Researcher: What is the target, and where does the binder sit on it?

Modeller: It is a nucleotide-binding protein, or one domain of it, from Asteraceae, the daisy family. Its fold is the alpha-beta plait.

Target sequence: MSWLLQVLLQGIPPNATIEDIERFLAGCDYDSSNIRLFFRQGASGSIRMALVNFLTPTAAMSAMITKNRGFCYNNQISMHVLQ

The site is a largely nonpolar patch with a polar rim. Trp3, Leu5, Pro57, Met61, Met64, Ile65 and Val81 supply most of the greasy surface, with Thr58 beside them. Asn68, Arg69, Ser78, His80 and Gln83 add polar groups, and the backbone at Met79 and Val81 can also hydrogen-bond.

Researcher: And the starting binder?

Modeller: It is a minibinder of 76 residues, mostly helical.

Starting design: MSEEKKKEFLKLMIQFGNLLNEAVDSGKYDELYEKVKEKLKKMVKVFKKADSKKITDKLLKQVKAYLEKYKKAAAQ

Modelled complex:
């Protein structure tokens, strides 16, 4: 029935904390115990990303609808469903 | 049978979700983005009800057609 969906957040401020991600995702049904912040090497340096597990497919899709292109501080976040 | 169609519908929903970012790149992103977003909202409502009778072969075909239409628009 339910599938576990991961969503990758890109464009996060480089000094963002887990609390900043939780604030960005306020109202969404994500797994708060398993937020992963990391850096990936990009063309102009390290890129800050977050990987978030959502509790249901509808929770992940609702987050895409409501939060994609939203702002974390002055940074616009793009969200990508992995699979 | 109904679980297979629900799984296929989910895969199409994921493709619509990720199309939101492709629509940004098209230069027509405001209009196309809202069209994709509205279709995704409707699909989420259908999926949420858990009534597998509503996920028919006809609906899957319609959704696939919209997905291809929007992918083409985003590539222009």

Its first two helices face the target. On helix 1, Leu10, Met13 and Ile14 cover nonpolar residues, while Asn18 and Asn21 hydrogen-bond at the rim. On helix 2, Tyr33 meets Asn68 and Arg69, and Leu40, Val44 and Phe47 continue the greasy contact. Structures and outcomes here are all computed predictions; no assay stands behind them.

Researcher: Take a design with Met13 to Ile and Tyr33 to Gln. What do the old residues do?

Modeller: The binder's Met13 packs against the target's Met61. Tyr33 hydrogen-bonds to Asn68 and lies against Arg69. With both substitutions the design ranks far worse than the starting one, and the model finds no binding arrangement it trusts. Glutamine is polar but has no aromatic ring to lay on Arg69, which may be part of the reason, though the pair can't be separated.

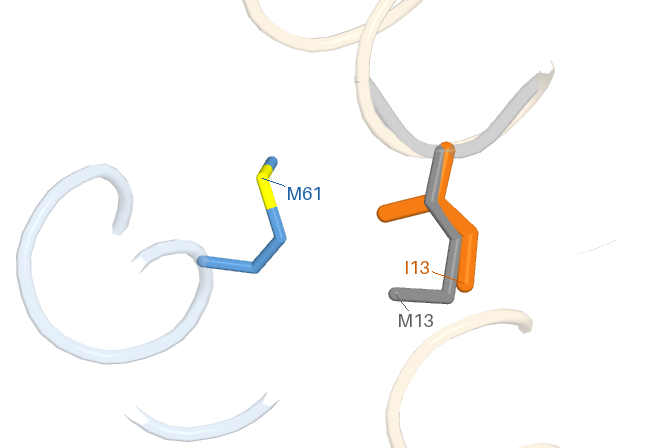
Met13 to Ile on the binder, near the target's Met61, with the old side chain in gray, the new one in orange and the target's residue in blue. Only one of the repeated predictions is pictured each time, with dashes for its possible hydrogen bonds; the discussion ignores those that don't recur across predictions.

Researcher: From the same starting design, what about Ser52 to Lys with Tyr66 to Lys?

Modeller: Ser52 is on helix 2 and Tyr66 on helix 3, and neither has a steady contact with the target. This design ranks better, so both substitutions are carried forward. The new lysines don't touch the target either, so the contacts don't explain the gain, and it can't be assigned to one of them.

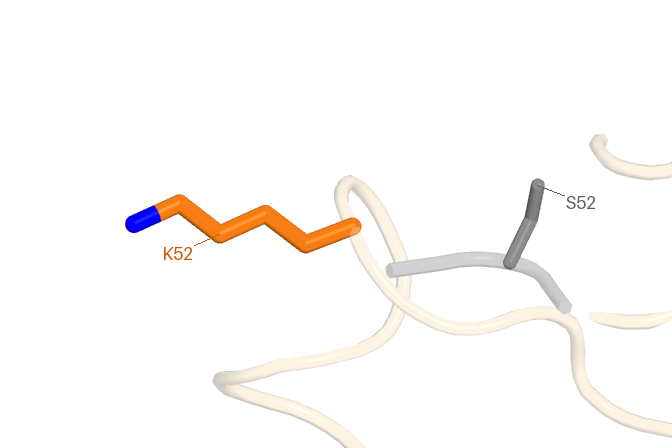
Ser52 to Lys, with the old binder laid onto the new pose and no target residue close enough to be drawn.

Researcher: Next is Lys11 to Leu together with Tyr33 to Asp.

Modeller: Lys11 only grazes Gln83, while Tyr33 has its hydrogen bond to Asn68 and its packing on Arg69. The design scores far below the best design so far. Neither new residue holds a steady target contact, and the binder shifts. Met13 moves onto Leu4, and Ile14 trades Val81 for Trp3 and a hydrogen bond from its own backbone to Gln83. Leu10 loses Pro57, and Asn18 loses the backbone of Val81. Losing the tyrosine ring probably matters, but this pair doesn't prove it.

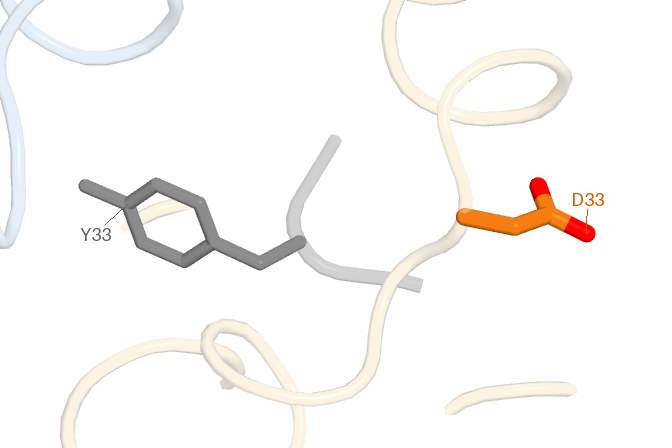
Tyr33 to Asp in the design that also carries Lys11 to Leu, with the old binder laid onto the new pose and no target residue close enough to be drawn.

Researcher: Now Met13 to Val and Val24 to Gln. Val24 packs on Arg69, and Met13 on Met61. Does a polar residue at 24 suit that rim?

Modeller: Predicted affinity decreases. Yet Gln24 gains hydrogen bonds to Asn68, Ser78 and the backbone of Met79, and Val13 still reaches Met61. As the pose shifts, Asp25 gains a hydrogen bond to His80, but Ile14 swaps Val81 for Pro57. Asn21 gives up Asn68 for the backbone of Val81, where Asn18 no longer bonds. The new polar contacts may simply not repay those they displace.

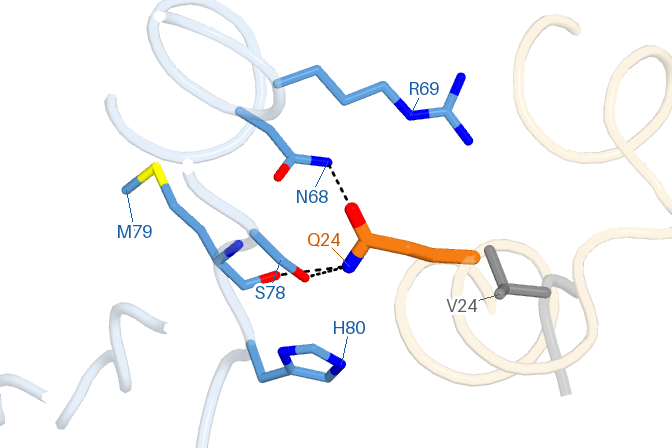
Val24 to Gln near the target's Asn68, Arg69, Ser78, Met79 and His80, with the old binder laid onto the new pose.

Researcher: Leu20 to Lys is a single substitution. How close is Leu20 to the target?

Modeller: Only at the margin, with light contact to Met64 and Asn68. Even so, the design is predicted to bind far worse, with no pose the model trusts. A likely reason is that lysine puts a positive charge where a nonpolar side chain sat, close to Met64 and not far from the positively charged Arg69.

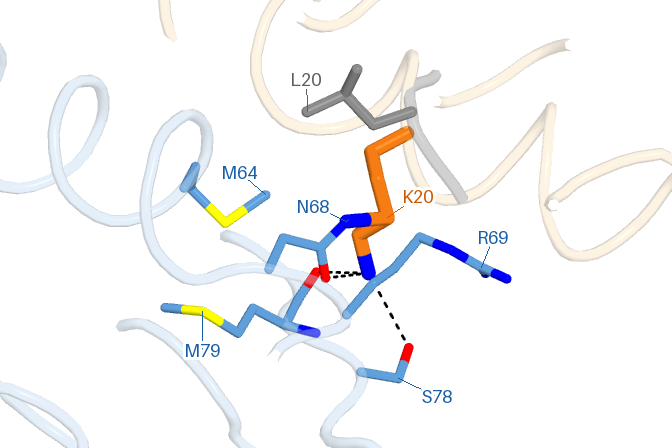
Leu20 to Lys near the target's Met64, Asn68, Arg69, Ser78 and Met79.

Researcher: What of Gln15 to Glu with Asn21 to Glu?

Modeller: Gln15 has no steady contact. Asn21 hydrogen-bonds to Asn68 and to the backbone of Met79, and packs on His80. The design ranks worse. Glu21 keeps Asn68 and forms a salt bridge with Arg69, but its contacts with Met79 and His80 go. Phe9 swings onto Trp3, Leu5 and Pro57, while Leu10 loses Pro57, Asn18 loses the backbone of Val81 and Tyr33 loses its bond to Asn68. One new charge pair probably doesn't make up for that.

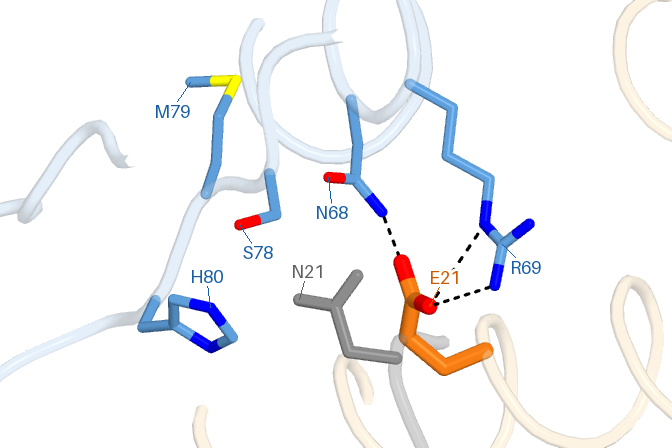
Asn21 to Glu near the target's Asn68, Arg69, Ser78, Met79 and His80.

Researcher: Tyr33 to Asp on its own, then. Could a negative charge beside Arg69 replace the ring?

Modeller: Tyr33 still bonds to Asn68 and packs on Arg69 in the best design so far. Alone, the substitution is computed to be strongly unfavorable, and no trustworthy pose remains. Aspartate is short and has no ring, so it likely can't cover Arg69 as tyrosine does, whatever its charge offers.

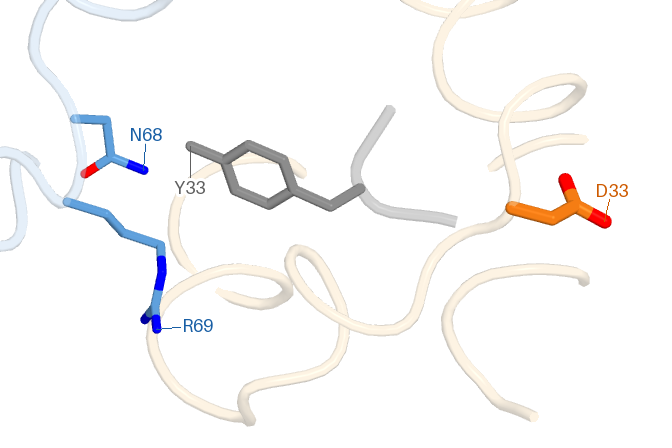
Tyr33 to Asp near the target's Asn68 and Arg69, with the variant laid onto the earlier design's pose.

Researcher: Leu40 to Gln moves to the middle of helix 2.

Modeller: There Leu40 packs on Ile65, in the greasy part of the site. The design ranks far worse, again without a confident arrangement. Glutamine is about as long as leucine but polar, and burying it against Ile65 without a partner is probably costly.

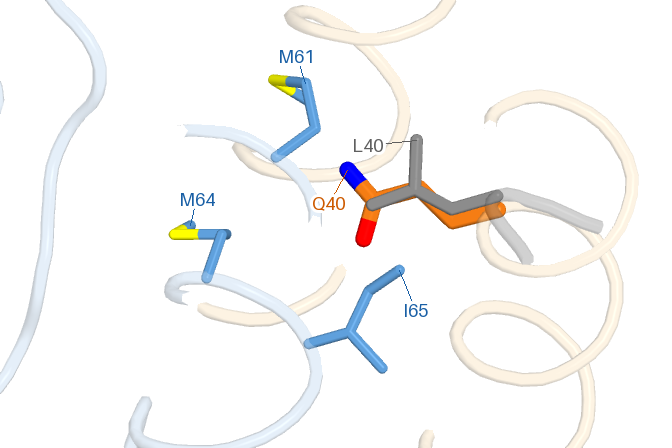
Leu40 to Gln near the target's Met61, Met64 and Ile65.

Researcher: Gly17 to Ala adds a single methyl group. What is nearby?

Modeller: Met64, which Gly17 just brushes. The design is predicted to bind better, and Ala17 becomes part of the best design so far. It now packs on Met64, and the small nonpolar group probably fills space that glycine leaves open.

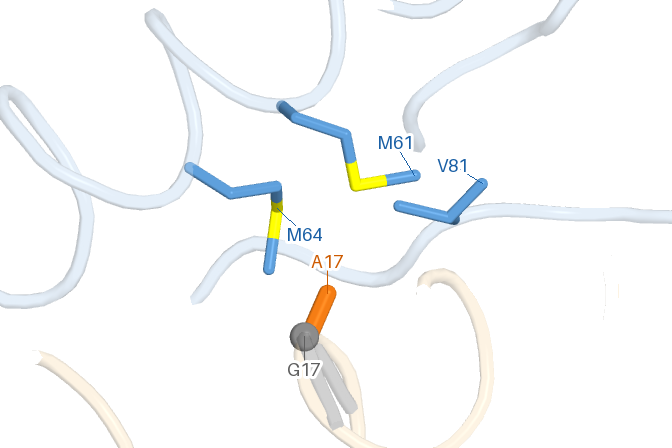
Gly17 to Ala near the target's Met61, Met64 and Val81.

Researcher: With Ala17 in place, consider Leu20 to Tyr plus Lys37 to Glu.

Modeller: Leu20 lightly touches Met64 and Asn68, and Lys37 lies along Ile65. The design scores far below the best design so far. Tyr20 packs on Asn68, but Glu37 hardly reaches Ile65, and Tyr33 loses both Asn68 and Arg69. That loss at Tyr33 is the likeliest reason, though which substitution causes it is unclear.

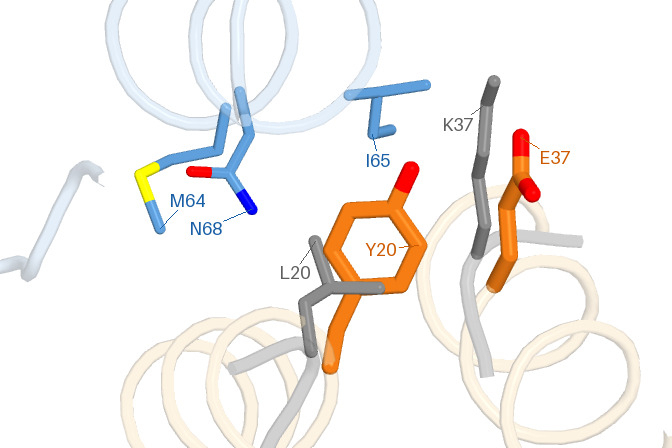
Leu20 to Tyr and Lys37 to Glu near the target's Met64, Ile65 and Asn68.

Researcher: Tyr29 to Phe removes only a hydroxyl. Does Tyr29 touch anything?

Modeller: It packs on Arg69 in the starting design, but has no steady target contact in the best design so far. The substitution is computed to be unfavorable. Phe29 makes no contact either, yet the pose shifts: Met1 and Phe9 move onto Trp3, and Phe9 onto Pro57 as well, while Leu10 loses Pro57, Ala17 loses Met64 and Asn18 loses the backbone of Val81. Why so distant a change does this, the contacts don't say.

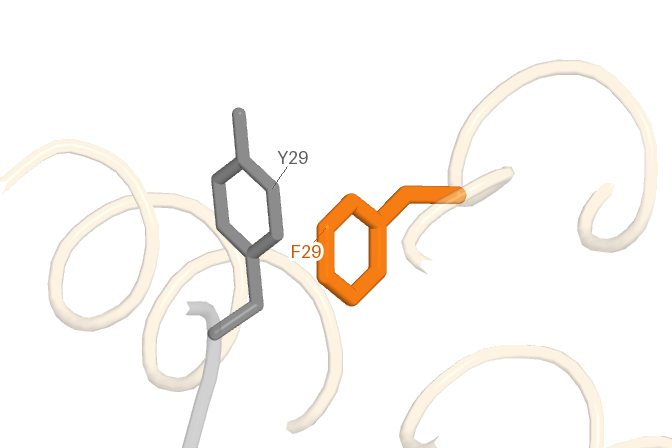
Tyr29 to Phe, with the old binder laid onto the new pose and no target residue close enough to be drawn.

Researcher: Met13 to Phe and Leu40 to Met both keep the site nonpolar. Met13 packs on Met61, and Leu40 on Met61 and Ile65.

Modeller: Still, the pair ranks far worse. Phe13 spreads over Met61, Met64 and Ile65, and Met40 keeps only Ile65. Leu10 gains Leu5 and Met61, and Asn21 gains a hydrogen bond to His80. Against that, Ala17 comes off Met64, and Asn18 loses all its contact with Val81. The bulkier phenylalanine may be pushing its neighbours aside, but the two changes aren't separated.

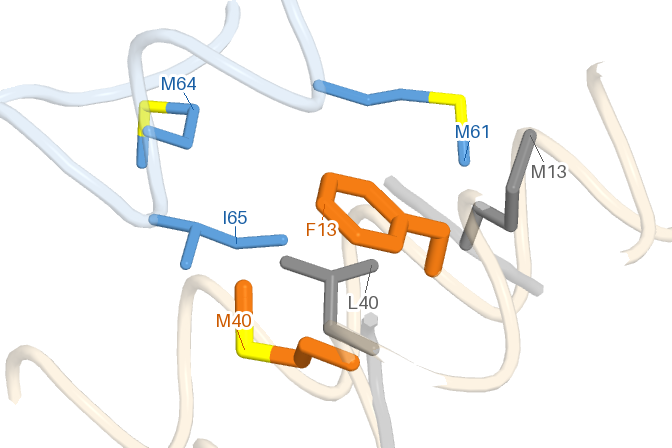
Met13 to Phe and Leu40 to Met near the target's Met61, Met64 and Ile65.

Researcher: Next, Leu10 to Phe with Phe47 to Ile, which places a ring on helix 1 and removes one from helix 2.

Modeller: Leu10 packs on Trp3 and Pro57, and Phe47 on Pro57 and Thr58. The design is predicted to bind worse. Phe10 keeps its contacts and adds Met61, whereas Ile47 retains only Thr58. Isoleucine is smaller than phenylalanine and probably covers less of the surface around Pro57.

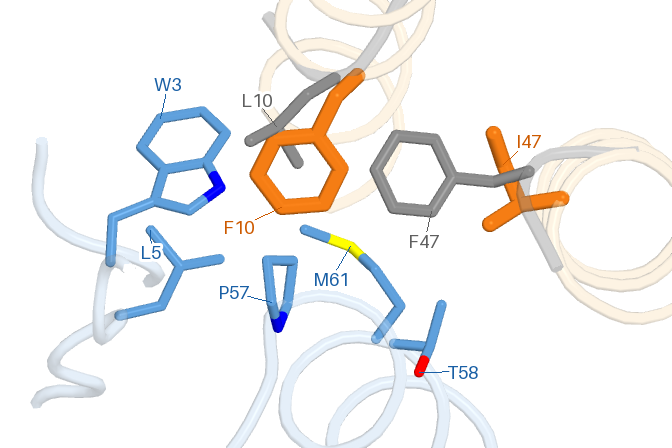
Leu10 to Phe and Phe47 to Ile near the target's Trp3, Leu5, Pro57, Thr58 and Met61.

Researcher: And Tyr33 to Glu with Leu40 to Phe?

Modeller: Tyr33 holds Asn68 and Arg69, and Leu40 holds Met61 and Ile65. Predicted affinity decreases greatly. Phe40 keeps both of its partners, but Glu33 has no steady contact, and Lys37 comes away from Ile65. The missing ring at 33 is the likelier cause, since Tyr33 to Asp alone is also far worse. Phe40 isn't cleared, however.

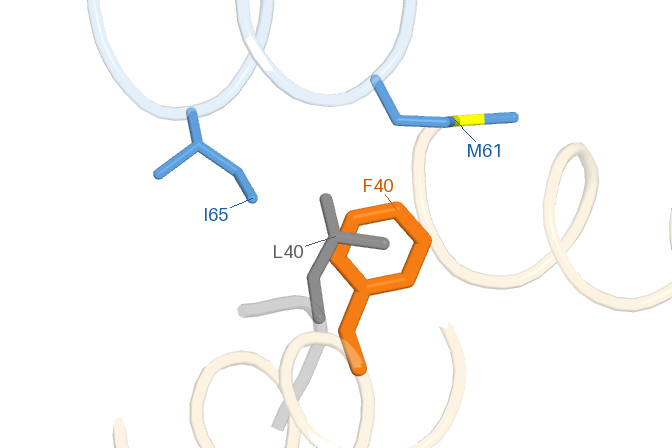
Leu40 to Phe, in the design that also carries Tyr33 to Glu, near the target's Met61 and Ile65.

Researcher: What about Leu20 to Gln and Asn21 to Leu, which turn a nonpolar-polar pair into a polar-nonpolar one?

Modeller: Leu20 barely meets Met64 and Asn68. Asn21 bonds to Asn68 and to the backbone of Met79, and packs on His80. This design ranks far worse, and the model can't place it with confidence. Leucine's side chain can't hydrogen-bond, so those links at 21 are likely lost, but the change at 20 may be just as much to blame.

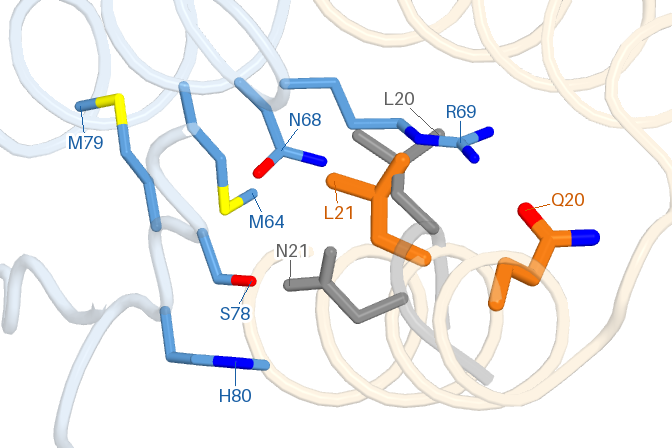
Leu20 to Gln and Asn21 to Leu near the target's Met64, Asn68, Arg69, Ser78, Met79 and His80.

Researcher: Asn21 to Ser keeps that position polar but makes it smaller.

Modeller: The same three contacts are at stake: Asn68, the backbone of Met79, and His80. The design ranks about level with the best design so far, which stays unchanged. Ser21 keeps all three, and Glu3 also packs on Trp3. A small side chain that can hydrogen-bond seems to be enough here.

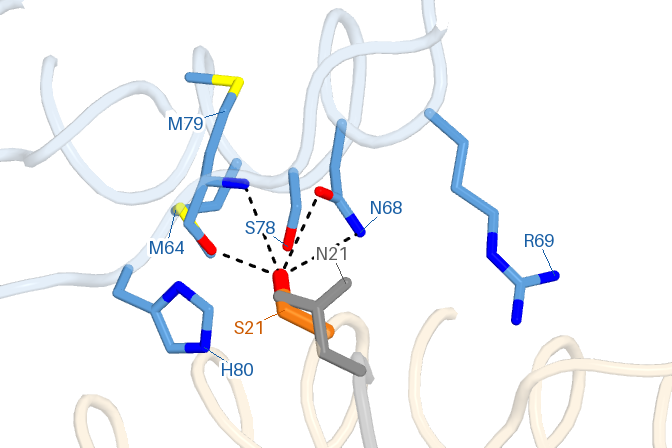
Asn21 to Ser near the target's Met64, Asn68, Arg69, Ser78, Met79 and His80.

Researcher: Then Met1 to Pro with Val24 to Ala. Val24 packs on Arg69; does Met1 touch the target?

Modeller: Not steadily. The design ranks better, and both substitutions are kept. Pro1 makes no steady contact, and Ala24 still packs on Arg69, while the neighbouring Asp25 now forms a salt bridge with that arginine. The smaller alanine may leave room for it, though the design doesn't isolate either change.

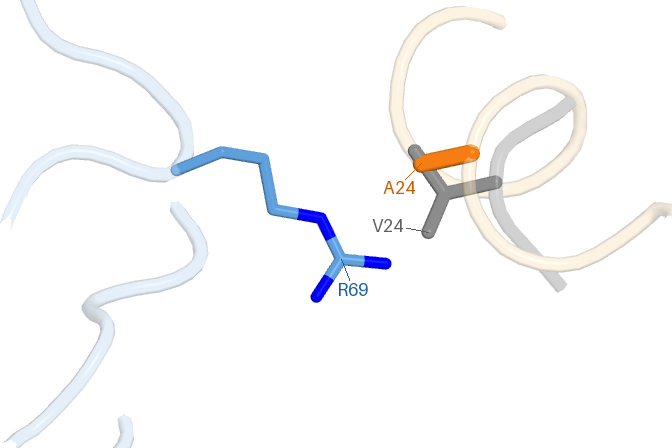
Val24 to Ala near the target's Arg69.

Researcher: Which design is the overall best?

Modeller: That one, carrying Met1 to Pro, Gly17 to Ala, Val24 to Ala, Ser52 to Lys and Tyr66 to Lys. It ranks far better than the starting design, and its predicted interface is confident.

Final design: PSEEKKKEFLKLMIQFANLLNEAADSGKYDELYEKVKEKLKKMVKVFKKADKKKITDKLLKQVKAKLEKYKKAAAQ

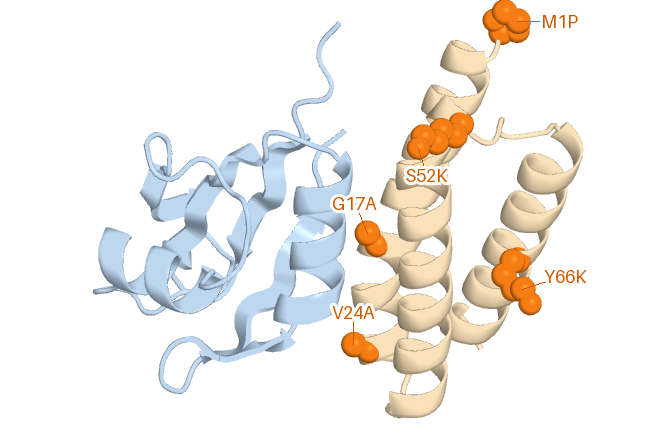
The whole final complex, with the target in pale blue, the binder in pale orange and the side chains that differ from the starting design as orange spheres.

Researcher: So what does this target want from a binder?

Modeller: The predictions favor a nonpolar core with a few well-placed polar contacts. Leu10, Met13 and Ile14 on helix 1, and Leu40, Val44 and Phe47 on helix 2, cover the surface from Trp3 and Leu5 to Ile65 and Val81. Leu40 should stay nonpolar, since glutamine alone is far worse there. Methionine and phenylalanine at 40 are seen only in poor pairs, as is every replacement of Met13, so keeping both originals is the safer choice.

Position 33 calls for tyrosine, which covers Arg69 and bonds to Asn68. Aspartate alone is far worse, and the designs with glutamine or glutamate agree. Position 21 wants a small polar side chain: asparagine and serine are about equal, while glutamate and leucine appear only in worse pairs. Asn18 is worth protecting, as its bond to the backbone of Val81 is missing from several weaker designs.

Position 17 favors alanine over glycine, for contact with Met64. At 24, alanine beside Asp25 looks good but is untested without Pro1. Leu20 should not become lysine, and Tyr29 is better left alone even though it has no steady contact in the later designs. What to avoid is charge or unpaired polarity in the greasy centre, and new contacts that shift the binder off its existing ones.